# An antibody Fv against a DUF2508 family protein

The target was a DUF2508 family protein from Bacillota, possibly a single domain of it.

Target sequence: MPRKRTLKYDIENKKIIKEIKAAQLEIKHAENFFQFVSDPELVDVAIYDLEAKKSKYSYLIRVAKEKGIKNSLEDCLIESLAK

Starting Fv: VH: QVQLVQSGAEVKKPGSSVKVSCKASGGDFDLSIIGWVRQAPGQGLEWVGSVYLYRGHTNYARKFQGRVTITADKSSNIAYMELTSLRFEDTAVYYCARTDIRNRGKSSSSNNDDREVWGQGTTVTVSS VL: QSALTQPPSASGSPGQSVTISCTGTYNDVLSLNIDSWYQQHAGKVPKLMIFEVSKRPSGVPDRFSGSKSGNTASLTVSGLQAEDEADYYCSSSLSFGLYVVFGGGTKLTVL

Predicted starting complex, target first:
């Protein structure tokens, strides 16, 4: 019983960390789009897209903190940013 | 070259409002991001908010949301920052700074390209 | 109180190298995107020294260099000179300055 609950908790934590890493990449992609669009109106669109991606990241970080995975999360995300 | 000239020093009472202006000369005003940064005496730099002037898209630091409004008059090339419900802690020098979105992706040094231009600052003193 | 943490002071002798650190947090993606350094002499307007982590605007000497590892950015001033005595701020920005946060600042003293 304890081992089964521990495995399920580990799987759920890995899923949320993976989602957070994906959200980081989406933000980098949105910033890259912003960097290369030439049309001033598309610049405005890129800003809205970035806001949506930031909101998703903030949501996922809040969920991870509520699950108590703060220390593991910081290590994983800091290592990801180094690359 | 782009220059930013800000309005003069202001002395305000607590609970009042201040509106600081930032006039841009040179460059394409519509293609500007105008940021507002303040610095209290002996303190560090603090971002207040920014605007992308094309359609007036604004972002404010969470600390100032509800008290700050950033606007612009495109016909006169003037950006404004208005801060309401002033407190003693709002005593600071307020800077405007401009970047041109056409500078995105450029190398750092190929031409005499000013990536970022700052106004001279506006001192706001909140005193009773 | 700043989301970006800098040491309050740093010092070095003329000709030496000094490195100033700036550390963000994962709590806000903006705090993880440290990309800029500003120099401010007493009573003067801040001056951009480094952008996009390691690039220098025109007119900034190459003895100023920036780097980043993980959530920590570093400004290195080599060949330290008396005029380098100033306050230094890191910043994190997105969308070319539409979102910004500054570090608390580091006072660099030249001994």

The site was mostly helical. VH covered the target's stretch from F34 to E51, including P40, V43 and I47. CDR-L3 faced E31, F34 and I47 through K54, while CDR-L1 reached I27, Y57, K65 and residues from K70 to L81.

Binder residues are labelled VH or VL and numbered sequentially along each chain; unlabelled residues are the target's. Every structure and binding effect here was computed, and none was measured. Each variant was built on and compared with the incumbent, the best design up to that point.

## VL S95A

VL S95, in CDR-L3, lay against F34 and hydrogen-bonded to E31 through both backbone and side chain. The VL S95A variant was predicted to bind the target better and became the incumbent.

Alanine kept the backbone bond and the F34 contact, while VH D30 gained contact with P40 and VH L31 with V43. The hydroxyl was apparently dispensable, and a methyl may suit the neighbouring aromatic ring better.

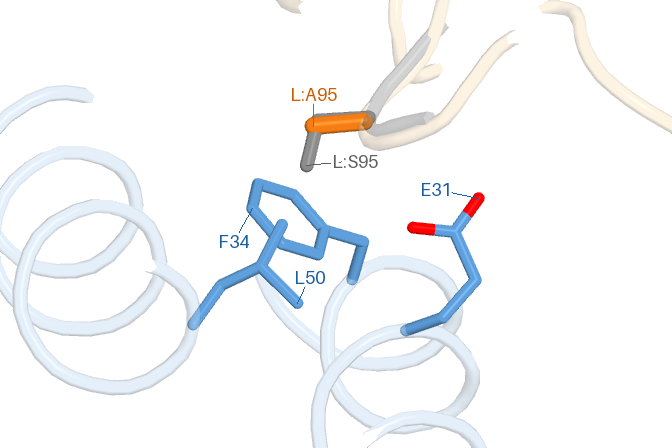
VL S95A beside E31, F34 and L50, with the old side chain gray, the new one orange and target residues blue. In every panel, a dashed line is a polar contact in that particular model; only those that persist from model to model count as bonds in the text.

## VL N27M and V29T

In CDR-L1, VL N27 hydrogen-bonded to K65, and VL V29 rested on I27 and Y57. With these swaps, the modelled interaction was essentially undisturbed, and the incumbent stayed.

Methionine only packed against K65. Threonine kept valine's contacts and added a hydrogen bond to K54, but the VL D28 salt bridge to K54 and the VL N71 contact with I78 disappeared. Gains and losses may have cancelled.

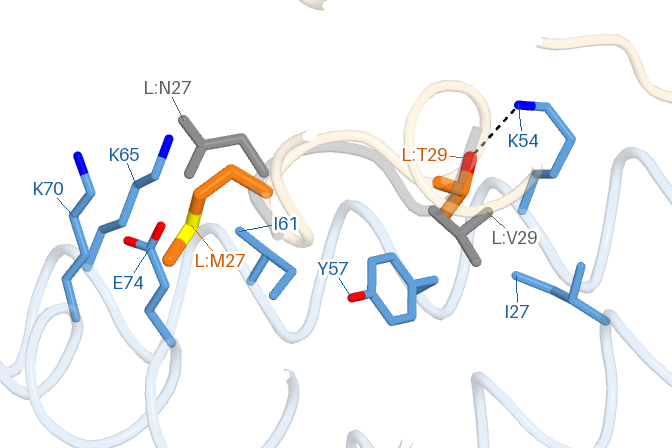
VL N27M and V29T near I27, K54, Y57 and K65.

## VL A95K

VL A95 touched F34 and bonded to E31 through its backbone. With lysine engineered in, the binder was predicted to be a far looser partner, and the swap was dropped.

No reliable complex emerged. Lysine could in principle pair with E31, but there was probably too little room for so long a side chain.

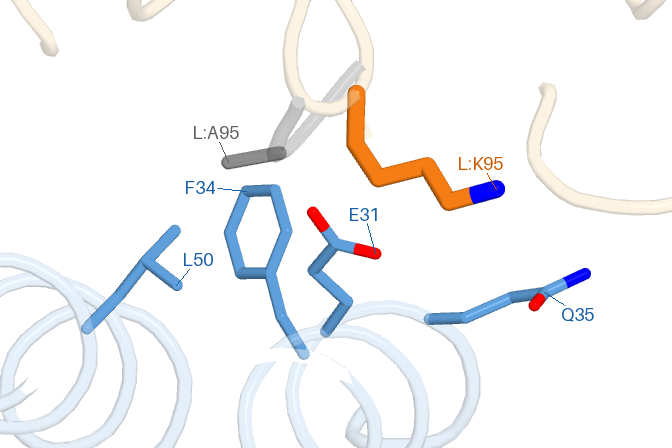
VL A95K with E31, F34, Q35 and L50.

## VL L98Y and Y99A

In CDR-L3, VL L98 leaned on I47, while VL Y99 hydrogen-bonded to E51 and contacted K54. When both were swapped, predicted binding dropped, so neither swap was kept.

The new tyrosine held I47 and bonded to E51, but alanine scarcely reached K54. VH H57 lost its own E51 bond, and VH D30 left P40. A ring at VL 98 may not replace one at VL 99, though the swaps were not separated.

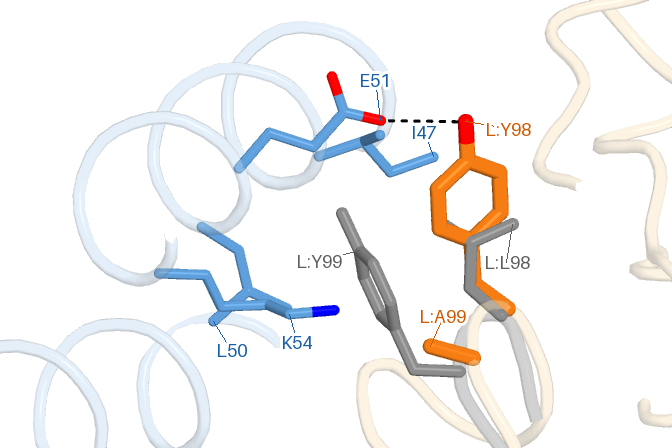
VL L98Y and Y99A facing I47, L50, E51 and K54.

## VL F96Y

VL F96, also in CDR-L3, packed against F34. The VL F96Y variant was predicted to bind about as well, leaving the incumbent in place.

Tyrosine made the same contact, and its hydroxyl found no partner on the target, which probably explains the indifference.

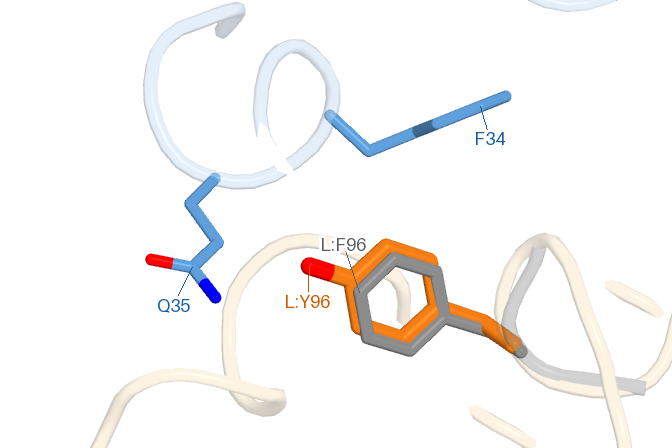
VL F96Y beside F34 and Q35.

## VH Y52P and R104K

VH Y52, in CDR-H2, hydrogen-bonded to the P40 backbone and covered V43, D44 and I47. VH R104, in CDR-H3, touched Q35. The paired swaps severely undermined the predicted interaction and were discarded.

The complex could not be modelled with confidence. Proline removes the aromatic ring and restricts the backbone, making it a plausible culprit, but lysine's share was unknown.

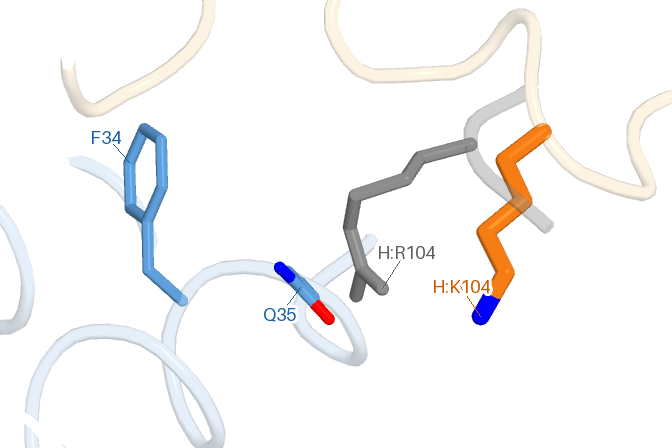
VH R104K near F34 and Q35.

## VL A95R

This swap replaced the VL A95 methyl beside E31 and F34 with arginine. The target was predicted to find this a much looser partner, and alanine stayed.

As with lysine, no trustworthy binding arrangement was found. Together they suggested that the nearby glutamate could not compensate for crowding by a long, charged residue.

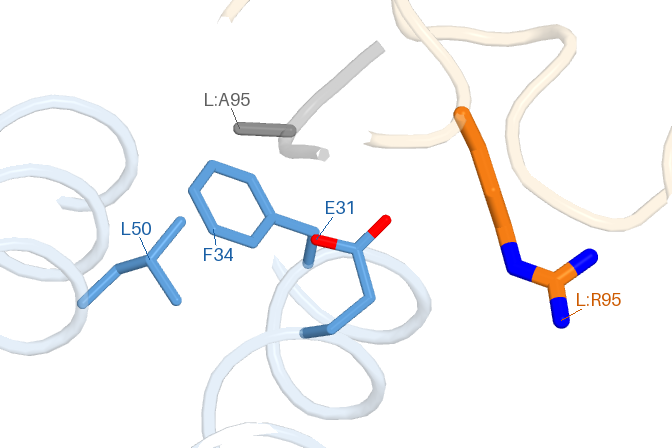
VL A95R laid onto the earlier design's pose, with E31, F34 and L50.

## VH Y52F and R104Y

VH Y52 bonded to the P40 backbone and lay over V43, D44 and I47; VH R104 contacted Q35. With phenylalanine and tyrosine in their places, binding fell in the model, and the incumbent stood.

Phenylalanine touched P40, V43 and I47 but lost the hydrogen bond and D44. VH Y104 contacted E31 and Q35 and bonded to N32. VL Y26 gained K65, and VH L31 left V43. The missing hydroxyl at VH 52 may have mattered, although either swap could have been responsible.

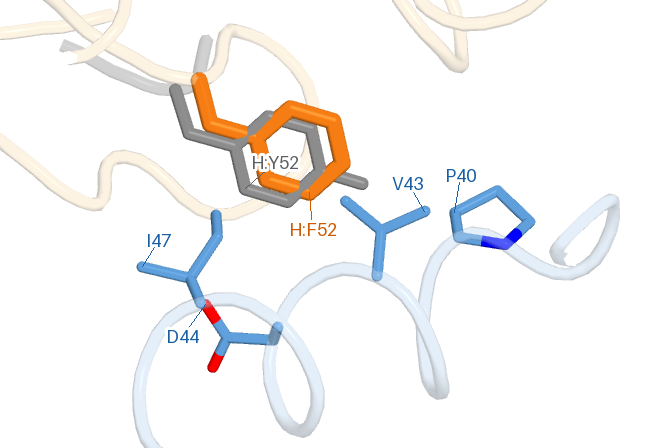
VH Y52F with P40, V43, D44 and I47.

## VH L31G and VL A95P

VH L31, in CDR-H1, touched S38, P40 and V43, while VL A95 met E31 and F34. This variant was predicted to bind worse and was set aside.

Glycine made no lasting target contact. Proline touched E31, F34 and L50 but, having no amide hydrogen, lost the backbone bond. VL L98 gained F34, while the VL D28 bridge to K54 and VH D30 contact with P40 vanished. Either swap could plausibly have caused the decline.

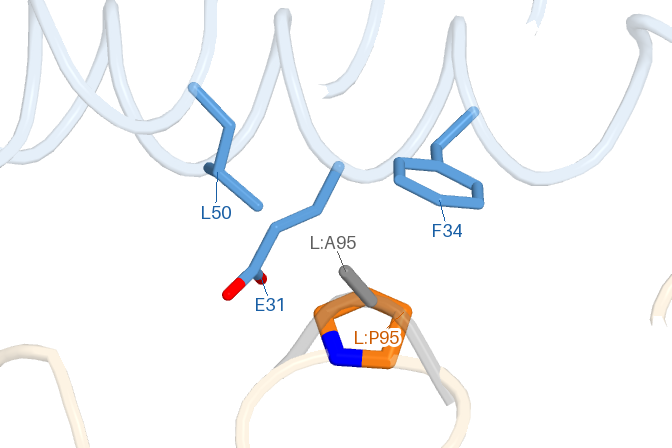
VL A95P among E31, F34 and L50.

## VH H57N and VL L94H

VH H57, in CDR-H2, packed against I47, Y48 and E51 and hydrogen-bonded to E51. VL L94, in CDR-L3, touched K54. These swaps greatly weakened the computed interaction and were not adopted.

No dependable complex was obtained, so contacts could not assign blame. Asparagine can still hydrogen-bond, but offers less packing surface than histidine.

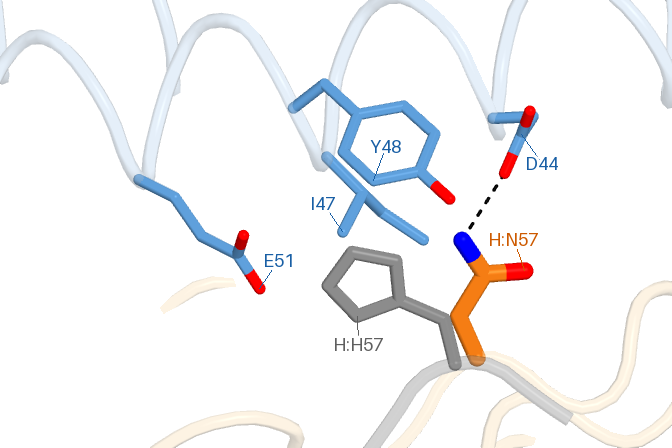
VH H57N near D44, I47, Y48 and E51.

## VL D28E and F96G

VL D28, in CDR-L1, formed a salt bridge with K54, and VL F96 rested on F34. With both swaps engineered in, the binder was predicted to be a tighter partner and became the incumbent.

Glutamate preserved the bridge, while glycine only grazed F34. VL V29 gained K54, VH R55 shifted its packing from D44 to E41, and VH D30 and VH L31 lost P40 and V43, respectively. These contacts did not clearly explain the gain. Longer reach or a more flexible loop might have helped, but neither swap was tested alone.

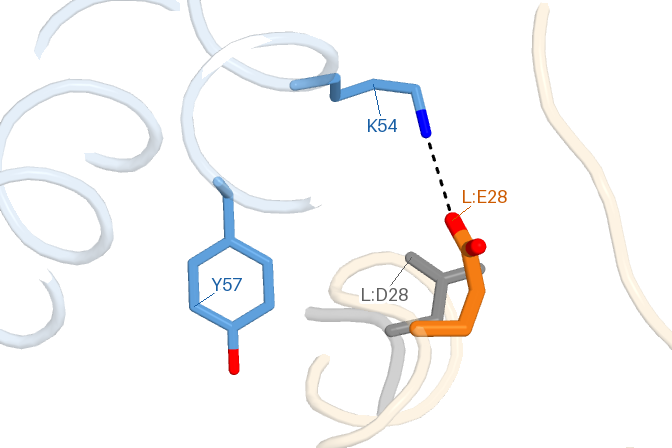
VL D28E with K54 and Y57.

## VH Y52L

VH Y52 still bonded to the P40 backbone and spanned V43, D44 and I47. With leucine there, predicted binding dropped, and tyrosine was retained.

Leucine lost the hydrogen bond and only brushed V43 and I47. VH Y54 and VH R55 left E41, the latter bridging to D44 instead, and VL Y99 bonded to E51. This single swap suggested that hydrophobicity alone could not replace tyrosine's reach and hydroxyl.

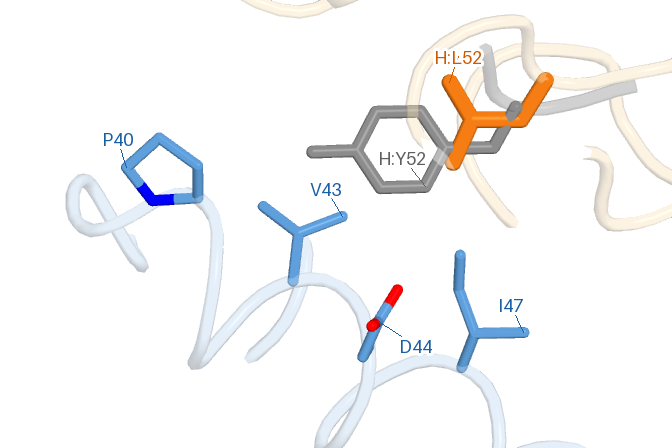
VH Y52L facing P40, V43, D44 and I47.

## VL L94H and Y99W

VL L94 now touched E31 and K54, and VL Y99 touched K54. The double variant was predicted to bind better and took over as incumbent.

Histidine hydrogen-bonded to K54, while tryptophan spread over I47, L50, E51 and K54. Its broad ring probably suited the aliphatic surface of that helix, though credit belonged to the pair. Histidine's acceptance here also cast suspicion on VH H57N in the earlier pairing.

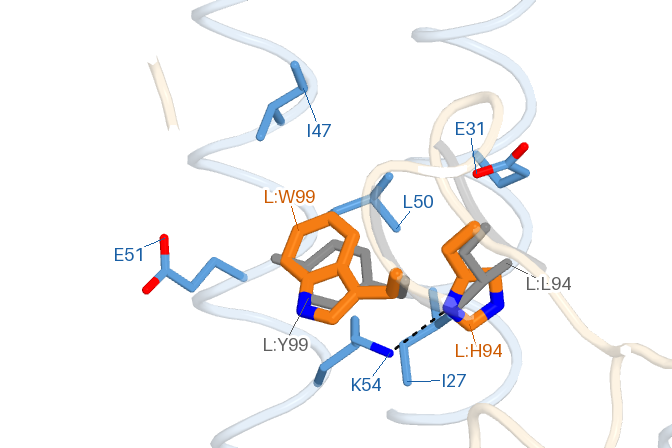
VL L94H and Y99W with E31, I47, L50, E51 and K54.

## VH Y52R and G105V

VH Y52 held the P40 backbone, V43, D44 and I47, while VH G105, in CDR-H3, just skimmed Q35. The two swaps badly undermined the modelled interaction, and the incumbent remained.

No convincing complex resulted. Arginine may have suited V43 and I47 poorly despite nearby D44, or valine may have strained a loop that needed glycine.

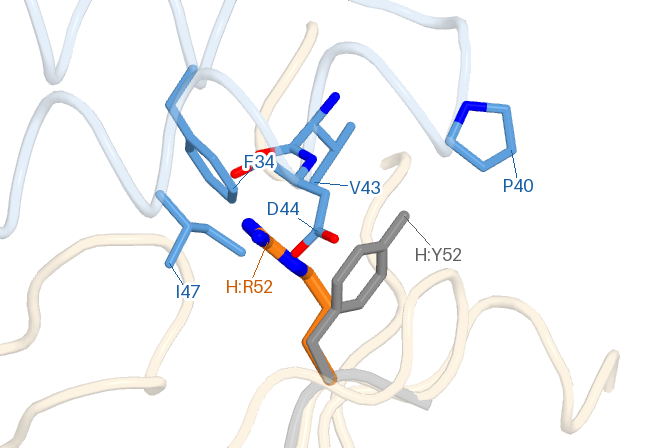
VH Y52R laid onto the earlier design's pose, with F34, P40, V43, D44 and I47.

## VL N27L and A95I

VL N27 hydrogen-bonded to K65, and VL A95 touched F34 while bonding to E31. Engineering in both swaps gave a far looser predicted partner, which was rejected.

Leucine traded the K65 bond for contact with I61. Isoleucine touched F34, I47 and L50 but lost the E31 backbone bond. VH R104 left Q35, VL V29 left I27, and VL N71 left I78. Since an earlier variant had lost the K65 bond without penalty, crowding at VL 95 seemed the likelier cause, though it was not isolated.

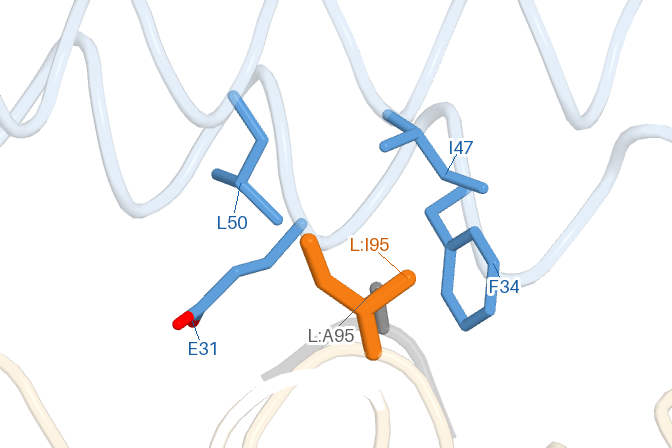
VL A95I among E31, F34, I47 and L50.

## VL Y26V

VL Y26, in CDR-L1, bonded to Y57 through its backbone and covered L73, E74 and L77. With valine there, modelled binding held roughly steady, and the incumbent was kept.

The backbone bond and the E74 and L77 contacts survived; L73 was lost, and VL N27 gained packing against K65. The ring seemed to contribute little that valine could not.

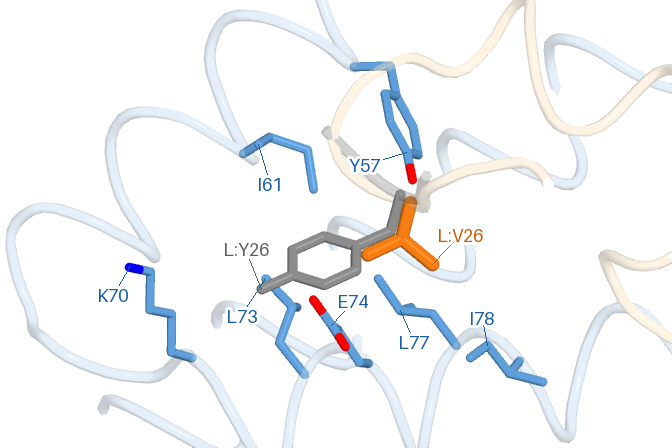
VL Y26V near Y57, L73, E74 and L77.

## The final design

The best design carried VL D28E, L94H, S95A, F96G and Y99W, with VH unchanged. It was predicted to bind far better than the start, with moderate confidence in the interface. In its final model, VH H57 hydrogen-bonded to D44 instead of E51, and the VL E28 salt bridge was not evident.

Final Fv: VH: QVQLVQSGAEVKKPGSSVKVSCKASGGDFDLSIIGWVRQAPGQGLEWVGSVYLYRGHTNYARKFQGRVTITADKSSNIAYMELTSLRFEDTAVYYCARTDIRNRGKSSSSNNDDREVWGQGTTVTVSS VL: QSALTQPPSASGSPGQSVTISCTGTYNEVLSLNIDSWYQQHAGKVPKLMIFEVSKRPSGVPDRFSGSKSGNTASLTVSGLQAEDEADYYCSSSHAGGLWVVFGGGTKLTVL

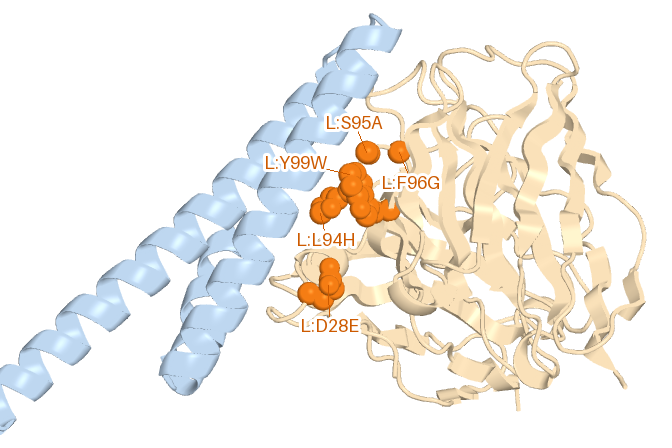
The whole final complex, target pale blue and binder pale orange, with side chains that differ from the start as orange spheres.

## What this target wants

The predictions favored tyrosine at VH 52, covering V43 and I47 and bonding to the P40 backbone; every variant replacing it fared worse. They also favored a very small residue at VL 95, with alanine preferred and the backbone bond to E31 intact. Lysine and arginine should be avoided there, and probably isoleucine and proline.

Along I47 to K54, the models favored a broad aromatic at VL 99 together with histidine at VL 94. Glutamate at VL 28 and glycine at VL 96 were likewise favored as a pair. On evidence from paired swaps only, VH L31, VH H57 and VH R104 looked worth preserving. VL 26 and VL 96 appeared not to need their rings, making them reasonable places to explore.